# Substitutions in a nanobody directed at TusD

The surface this nanobody covers on its target, the sulfurtransferase TusD from Gammaproteobacteria, is a short helical stretch with exposed methionine and leucine side chains. A glutamate lies on the same helix and an aspartate just beyond it, while a neighboring strand and loop add a serine, a lysine and a histidine.

Target sequence: MSSLSYCLLVTGPAYGTQQASSAYQFAQALVASDHKLHSVFFYREGVQNGNRLVAPASDEFDLVRAWQAMATQHQCNLFICVAAALRRGVADEQQANELNLSAANLADGFELSGLGSLAEAMMLCDRVVQF

Starting nanobody: EVQLVESGGGLVQPGGSLTLSCAASGFSISRLAMAWYRQAPGKKRELVAGVNDDGKEVYMDSVKGRFTISRDNAKNSVYLQMNSLRAEDTAVYYCAALDRRELGIKYWGQGTLVTVSS

This is the structural model for those sequences.
């Protein structure tokens, strides 16, 4: 079976729905199966997966930290739609400074990006799977 | 000897049209995705339009309906037809070859300047 490359599109937040956790489980299965995870693109409510201020309960899976570890271990890209992020209170240092926000809260390993990164992934990857 | 060479840039009035060409040498584009990027002064280089080896086209919202990408594998060339040009389209335009096997941009051109000004 040939190795396939994937981009995952995640539209749900880290908690409150199953979309992001299902995407994470799928991503784990990809990398364990010798398929390649090129990128995960977070859009709409999915931008909250990159909010480092999310503090789960002690008995909950820490999904934000799990994404960070996956990106480091497998060198995949974690892209967050910049417009959707800013609208929902997720910002990096550059955007916080430019918009005079009191703080930046983008978790390490995530990158604010426009829809161009998703378009590039669609041109490069064999599969794009939405959650 | 591998090159992507863009041409067709220049000065044009708002509402005008230009056709950019990108000629590849030293390799075949037939199995590669090809794309146009642009970079305005002080801004990050951004995707404008792309076309896969199977002919599927992608356009960013800012240019959809105004720009058309095309490829001619026999001439080893890619084109960008730009219509209804606006001041915000002013940028250096770059041709790029994307390799699906390497999951990235394999070659960049040197760029051609497009200026949209009264």
């Amino acid at each position: 079976m040939s190795s396939l490359s994937y981009c995952l599109l995640v539209t749900g937040p880290a908690y409150g729905t199953q979309q992001a956790s299902s995407a994470y489980q799928f991503a784990q299965a990809l990398v364990a199966s010798d398929h390649k995870l090129h990128s995960v693109f977070f859009y709409r409510e999915g931008v909250q997966n990159g909010n480092r201020l999310v503090a789960p309960a002690s008995d909950e899976f820490d999904l934000v930290r799990a994404w960070q570890a996956m990106a480091t271990q497998h060198q995949c890209n974690l892209f967050i739609c910049v417009a959707a992020a800013l609208r929902r209170g997720v910002a990096d240092e550059q955007q916080a400074n430019e918009l005079n926000l009191s703080a930046a809260n983008l978790a390490d390993g995530f990158e604010l990006s426009g829809l161009g990164s998703l378009a590039e992934a669609m041109m490069l990857c064999d599969r794009v799977v939405q959650f | 000897e591998v090159q992507l060479v863009e041409s067709g840039g220049g000065l044009v009035q708002p509402g005008g049209s230009l056709t950019l060409s990108c000629a590849a040498s030293g390799f075949s584009i037939s199995r590669l995705a090809m794309a146009w990027y642009r970079q305005a002064p002080g801004k990050k280089r951004e995707l404008v339009a792309g076309v896969n080896d199977d002919g599927k086209e992608v356009y960013m919202d800012s240019v959809k309906g105004r720009f058309t990408i095309s490829r001619d594998n026999a001439k080893n060339s890619v084109y960008l037809q730009m219509n209804s040009l606006r001041a915000e389209d002013t940028a250096v335009y770059y041709c790029a070859a994307l390799d699906r096997r390497e999951l990235g941009i394999k070659y960049w051109g040197q760029g051609t300047l497009v200026t949209v000004s009264s």

All structures and binding outcomes here come from computation, and none has been measured. Residues are numbered sequentially along each chain, without an antibody numbering scheme.

In the starting model, the binder's framework residues Tyr37, Leu47 and Met60 meet the target helix, as does Val58 in CDR2, the second of its three variable loops. From CDR3, Leu98, Arg100 and Leu103 gather around target Leu124. Every substitution is made in the binder, and each variant is compared with the template, the best design so far, from which it is built.

## Aspartate 99 to asparagine and glycine 104 to serine

Both CDR3 residues only graze target Leu124. Would this variant outcompete the template for the target?

Prediction: No, it would plausibly lose by a wide margin, so the template stays. The variant cannot be placed reliably on TusD. Removing a charge or a flexible glycine may reshape CDR3, but the two effects cannot be separated.

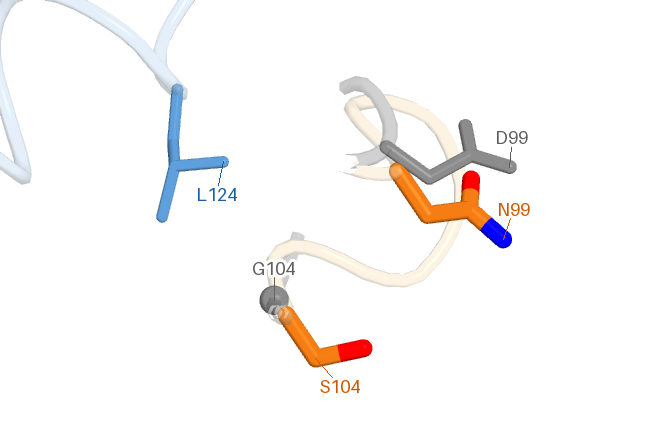
Aspartate 99 to asparagine and glycine 104 to serine beside target Leu124, with old side chains gray, new ones orange and target residues blue. Throughout, dashed lines are the polar contacts of just the one model drawn; a bond that most other predictions lack is treated as absent in the text.

## Leucine 103 to proline and glycine 104 to asparagine

In CDR3, Leu103 rests against target Ser5, Lys36, His38 and Leu124, while Gly104 brushes that same leucine. Is this variant a gain, a loss or neutral for binding?

Prediction: A large loss, with no dependable binding position, and neither substitution is kept. Proline shortens the side chain's reach and restricts the backbone, and replacing glycine may constrain the loop further.

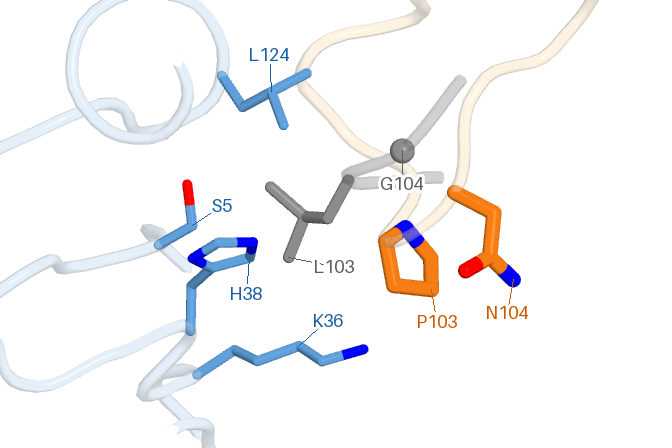
Leucine 103 to proline and glycine 104 to asparagine, overlaid on the template's pose near target Ser5, Lys36, His38 and Leu124.

## Leucine 32 to tyrosine

Leu32 in CDR1 makes no lasting contact with TusD. Does a tyrosine here enhance binding?

Prediction: Yes, it enhances modelled binding, and this variant becomes the template. Tyr32 has no steady target contact either, but binder Leu98 now also reaches target Met123. The benefit is probably indirect, perhaps because the aromatic ring supports neighboring loops.

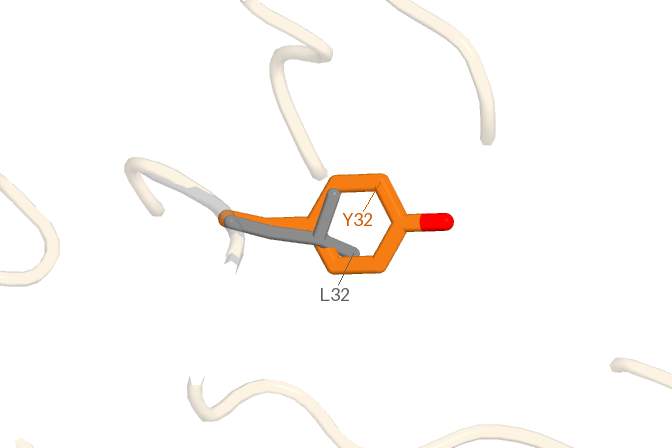
Leucine 32 to tyrosine, with no target residue close enough to draw.

## Asparagine 52 to leucine and aspartate 99 to phenylalanine

Asn52 in CDR2 lies against target Met123, and Asp99 in CDR3 skims target Leu124. Is binding worse or better with these two hydrophobic replacements?

Prediction: Far worse, with no convincing complex, so the template is unchanged. Although the nearby target residues are nonpolar, either polar side chain may be needed to hold its own loop in shape.

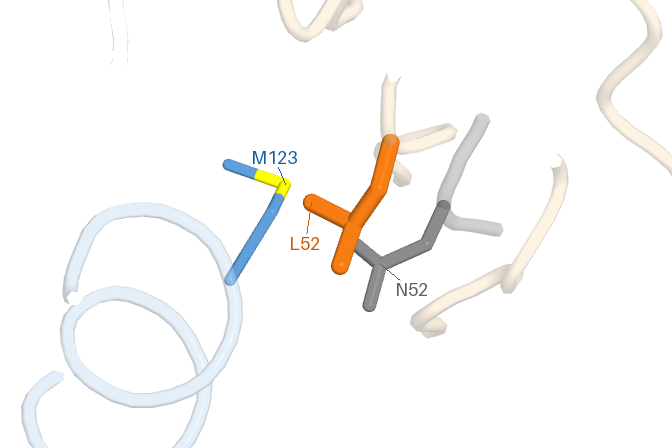
Asparagine 52 to leucine beside target Met123.

## Methionine 34 to leucine and aspartate 54 to glutamate

Neither Met34 in CDR1 nor Asp54 in CDR2 consistently touches TusD. What do these conservative substitutions do to affinity?

Prediction: They raise the expected affinity, and both enter the template. Leu34 lightly touches target Met123, while Glu54 finds no steady target partner. Binder Leu47 and Val58 gain contact with target Ala119, and binder Lys56 with target Met122, although binder Leu98 loses target Met123. The nanobody may sit more snugly on the helix, but neither substitution can be credited alone.

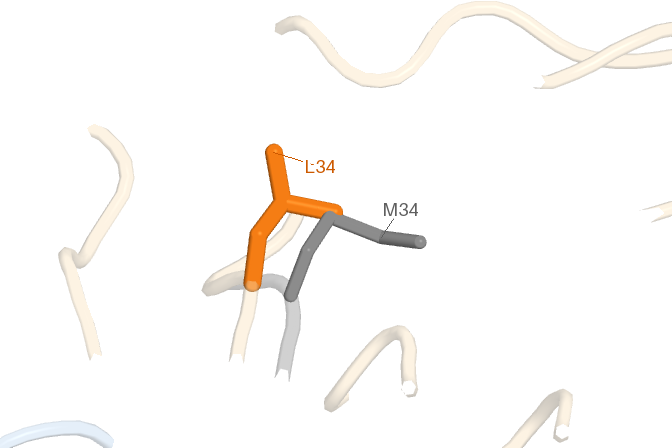
Methionine 34 to leucine, with no target residue near enough to show.

## Lysine 106 to glutamine

Lys106 in CDR3 has no sustained contact with the target. Would the glutamine variant outcompete the template?

Prediction: No, plausibly it would lose, and lysine stays. Gln106 also lacks a steady target partner. A positive charge is gone, but the contacts do not explain the decline.

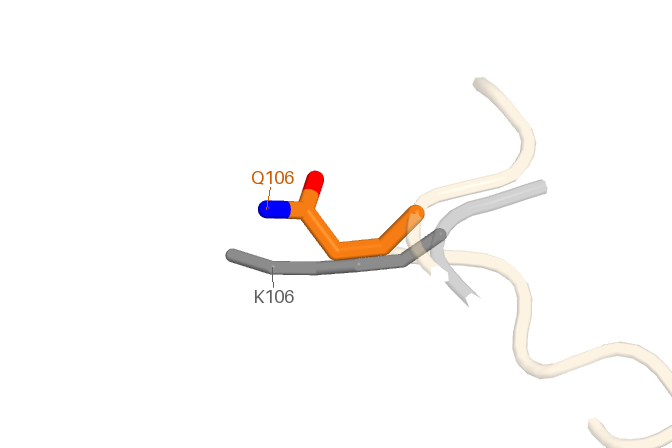
Lysine 106 to glutamine, with no target residue within drawing range.

## Serine 28 to threonine

Ser28 in CDR1 makes no regular contact with TusD. Does threonine count as a gain, a loss or neutral for binding?

Prediction: Neutral, so the template keeps serine. Threonine retains the hydroxyl and adds a methyl group without engaging the target, which fits a roughly unchanged result.

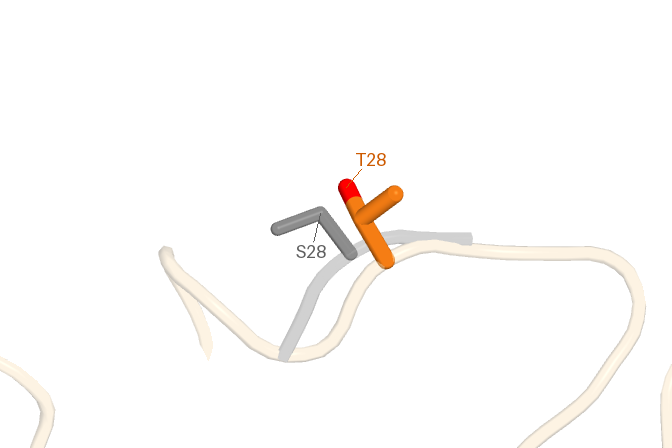
Serine 28 to threonine, with no target residue close enough to appear.

## Leucine 34 to phenylalanine and arginine 100 to serine

Leu34 in CDR1 just reaches target Met123. Arg100 in CDR3 hydrogen-bonds to the backbone of target Met123, Leu124 and Cys125, leans on that leucine, and forms a salt bridge with target Asp126. Does this variant enhance binding?

Prediction: No, it sharply reduces computed binding and is dropped. No trustworthy bound arrangement emerges. Serine has neither arginine's reach nor its charge, a likely cause, though phenylalanine could also crowd its surroundings.

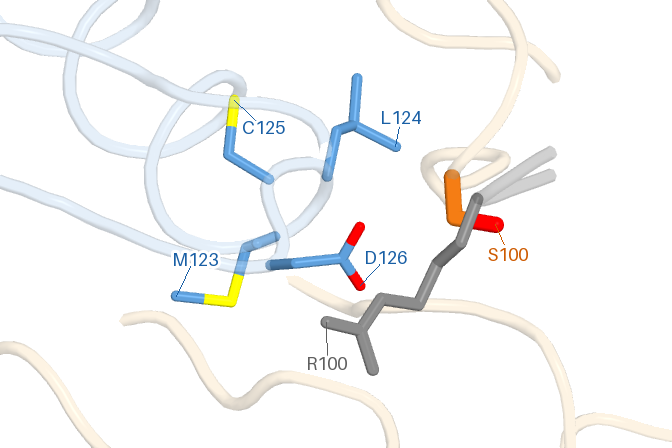
Arginine 100 to serine beside target Met123, Leu124, Cys125 and Asp126.

## Serine 28 to threonine and lysine 106 to glutamine

Neither Ser28 in CDR1 nor Lys106 in CDR3 holds a contact with TusD. Is binding worse or better with both replaced?

Prediction: Worse, and the template stands. The new side chains form no lasting target contacts that would explain this. The earlier single substitutions point to Gln106 as the likely cause.

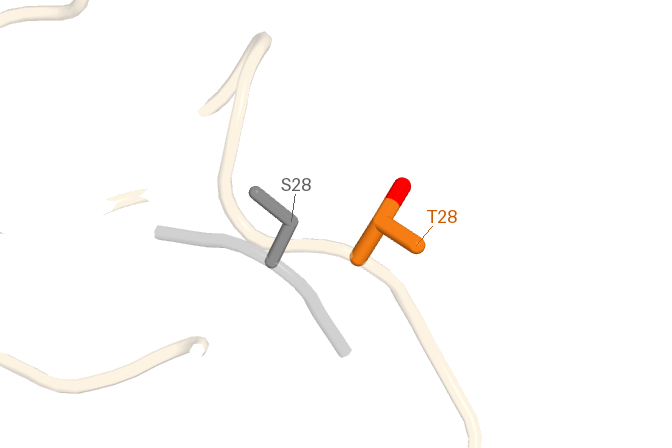
Serine 28 to threonine in the paired variant, with no target residue near enough to draw.

## Serine 28 to threonine and lysine 56 to leucine

Ser28 in CDR1 has no steady target partner, whereas Lys56 in CDR2 lies against target Met122. What does this pair of substitutions do to affinity?

Prediction: It raises predicted affinity, and both are carried forward. Leu56 keeps the contact with target Met122, and Thr28 gains none. Binder Leu47 loses target Ala119, and binder Val58 loses target Met122, so an improvement need not mean more contacts. Since Thr28 alone is neutral, Leu56 probably supplies the benefit, as a nonpolar partner better suited to methionine than charged lysine is.

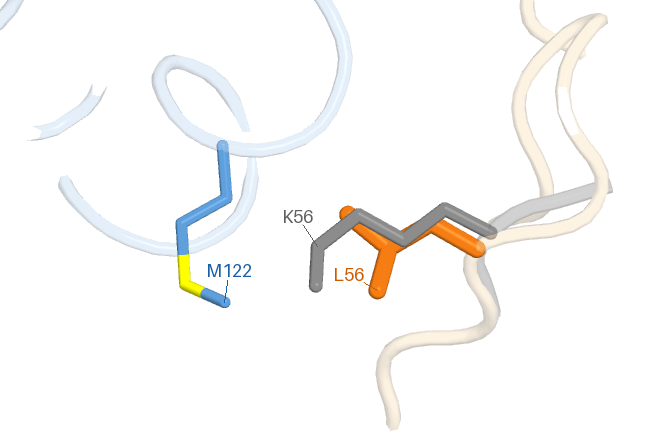
Lysine 56 to leucine beside target Met122.

## Alanine 33 to tyrosine

Ala33 in CDR1 makes glancing contact with target Met123. Would the tyrosine variant outcompete the template?

Prediction: No, it would plausibly lose heavily, so alanine remains. The variant finds no well-defined place on the target. A large ring probably cannot fit where a methyl group already reaches the helix.

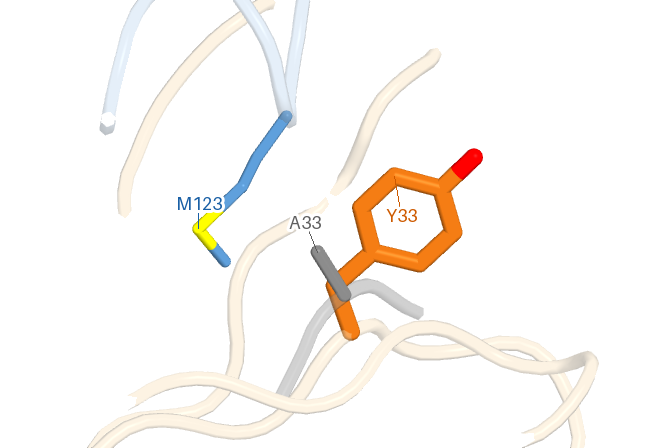
Alanine 33 to tyrosine beside target Met123.

## Leucine 56 to lysine and leucine 103 to phenylalanine

Leu56 in CDR2 touches target Met122, and Leu103 in CDR3 nestles among target Ser5, Lys36, His38 and Leu124. Is this variant a gain, a loss or neutral for binding?

Prediction: A large loss, and both leucines stay. Lys56 still touches target Met122 and adds a hydrogen bond to its backbone. Phe103 keeps target Ser5, Lys36 and His38 but loses Leu124. Binder Tyr37 no longer rests on target Glu120, and target Met123 loses both its contact with binder Leu47 and its backbone hydrogen bond from binder Arg100. Restoring lysine presumably undoes the earlier gain, and the bulkier phenylalanine may also lever the binder away from the helix.

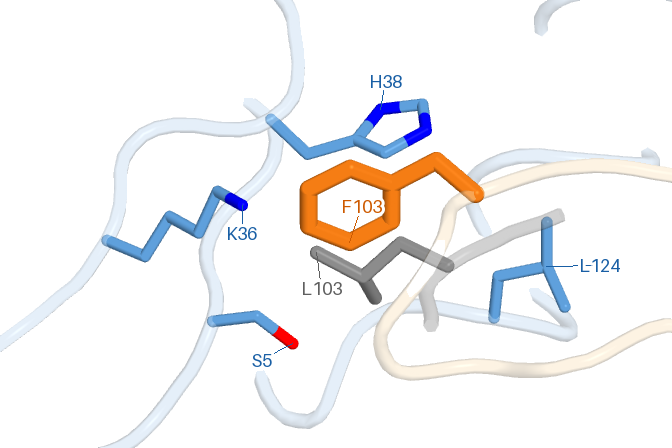
Leucine 103 to phenylalanine among target Ser5, Lys36, His38 and Leu124.

## Glycine 50 to leucine and aspartate 99 to valine

Gly50 in CDR2 scarcely meets target Met123, and Asp99 in CDR3 grazes target Leu124. Does this variant enhance binding?

Prediction: No, expected binding falls steeply, with no reliable complex, and the template is retained. Leucine may take up room that target Met123 needs. Losing Asp99 could matter too, as every variant replacing it fares poorly, though none replaces it alone.

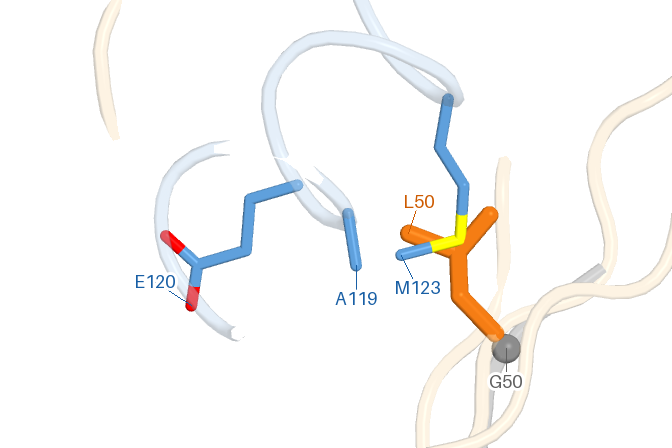
Glycine 50 to leucine, overlaid on the template's pose near target Ala119, Glu120 and Met123.

## Leucine 98 to valine and leucine 103 to histidine

Both CDR3 leucines press against target Leu124, and Leu103 also meets target Ser5, Lys36 and His38. Is binding worse or better with these substitutions?

Prediction: Much worse, and neither is adopted. The variant's placement is too uncertain to show new contacts. Valine is shorter and histidine more polar, so either could spoil the hydrophobic cover over target Leu124.

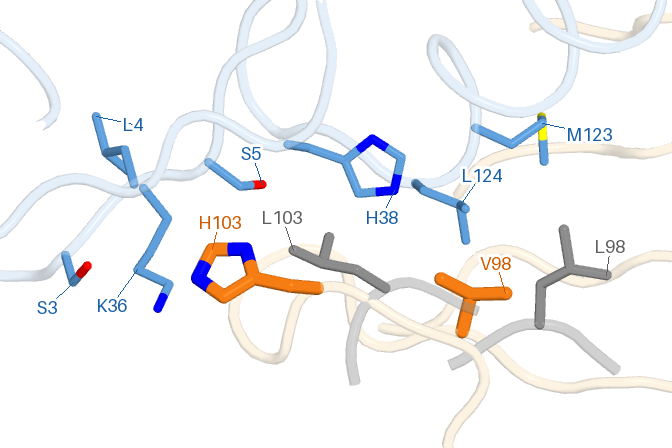
Leucine 98 to valine and leucine 103 to histidine with target Ser3, Leu4, Ser5, Lys36, His38, Met123 and Leu124.

## Asparagine 52 to phenylalanine and arginine 100 to phenylalanine

Asn52 in CDR2 rests on target Met123, while Arg100 in CDR3 engages the target's Asp126 and the backbone just before it. What do two phenylalanines do to affinity?

Prediction: They greatly lower modelled affinity and are discarded. No credible binding position appears. Phenylalanine cannot supply arginine's hydrogen bonds or salt bridge, and a ring at binder position 52 may be too bulky.

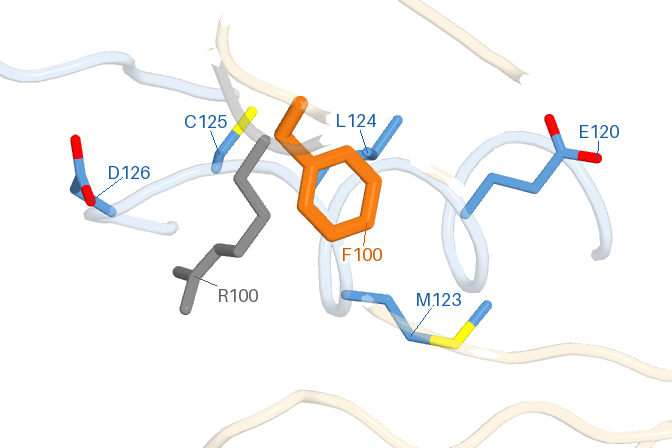
Arginine 100 to phenylalanine, overlaid on the template's pose near target Glu120, Met123, Leu124, Cys125 and Asp126.

## Alanine 33 to methionine and arginine 100 to methionine

Ala33 in CDR1 brushes target Met123, and Arg100 in CDR3 contacts the target from Met123 through Asp126. Would this variant outcompete the template?

Prediction: No, it would plausibly fall far behind, so the template holds. The complex has no dependable geometry. Methionine is long and flexible but lacks arginine's charged, hydrogen-bonding tip, and at binder position 33 it may cause crowding, as suspected for tyrosine.

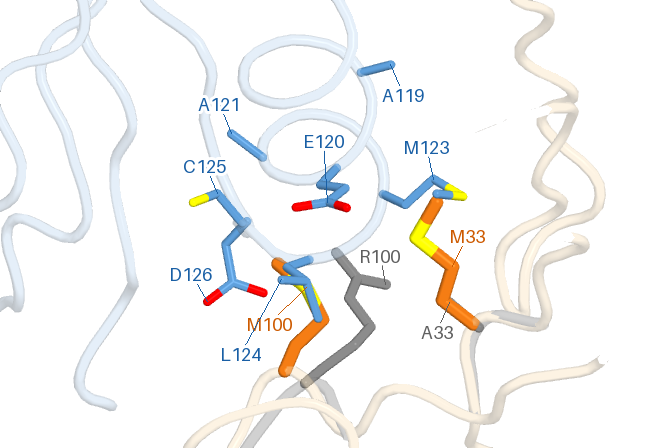
Alanine 33 to methionine and arginine 100 to methionine, overlaid on the template's pose near target Ala119, Glu120, Met123, Leu124 and Asp126.

## The resulting design and what TusD asks of a binder

The best design carries serine 28 to threonine, leucine 32 to tyrosine, methionine 34 to leucine, aspartate 54 to glutamate and lysine 56 to leucine. It is predicted to bind far better than the starting nanobody, and its interface is modelled with confidence.

Final nanobody: EVQLVESGGGLVQPGGSLTLSCAASGFTISRYALAWYRQAPGKKRELVAGVNDEGLEVYMDSVKGRFTISRDNAKNSVYLQMNSLRAEDTAVYYCAALDRRELGIKYWGQGTLVTVSS

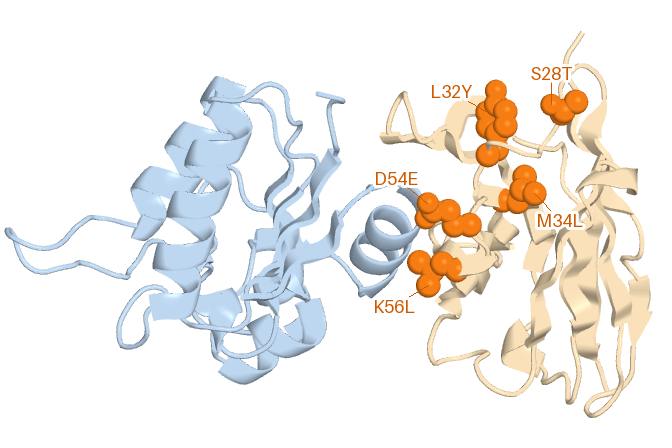
The whole final complex, with the target pale blue, the binder pale orange and side chains that differ from the start as orange spheres.

The predictions favor moderately sized, mostly nonpolar side chains over the target helix. The binder sets Met60 against target Gly116, Leu56 against target Met122, and Leu47, Asn52 and Val58 around target Met123. Its Leu98 and Leu103 cover target Leu124. Polar anchors complete the fit: binder Tyr37 hydrogen-bonds to target Glu120, and binder Arg100 offers a long, positive side chain to the backbone at the helix end and to target Asp126.

The predicted gains come from the margins of this core, through binder Tyr32, the pairing of Leu34 with Glu54, and probably Leu56. The predictions disfavor bulk at binder position 33 and glutamine in place of Lys106. They also favor leaving the binder's Gly50, Asn52, Leu98, Asp99, Arg100, Leu103 and Gly104 alone, although that evidence comes entirely from paired substitutions.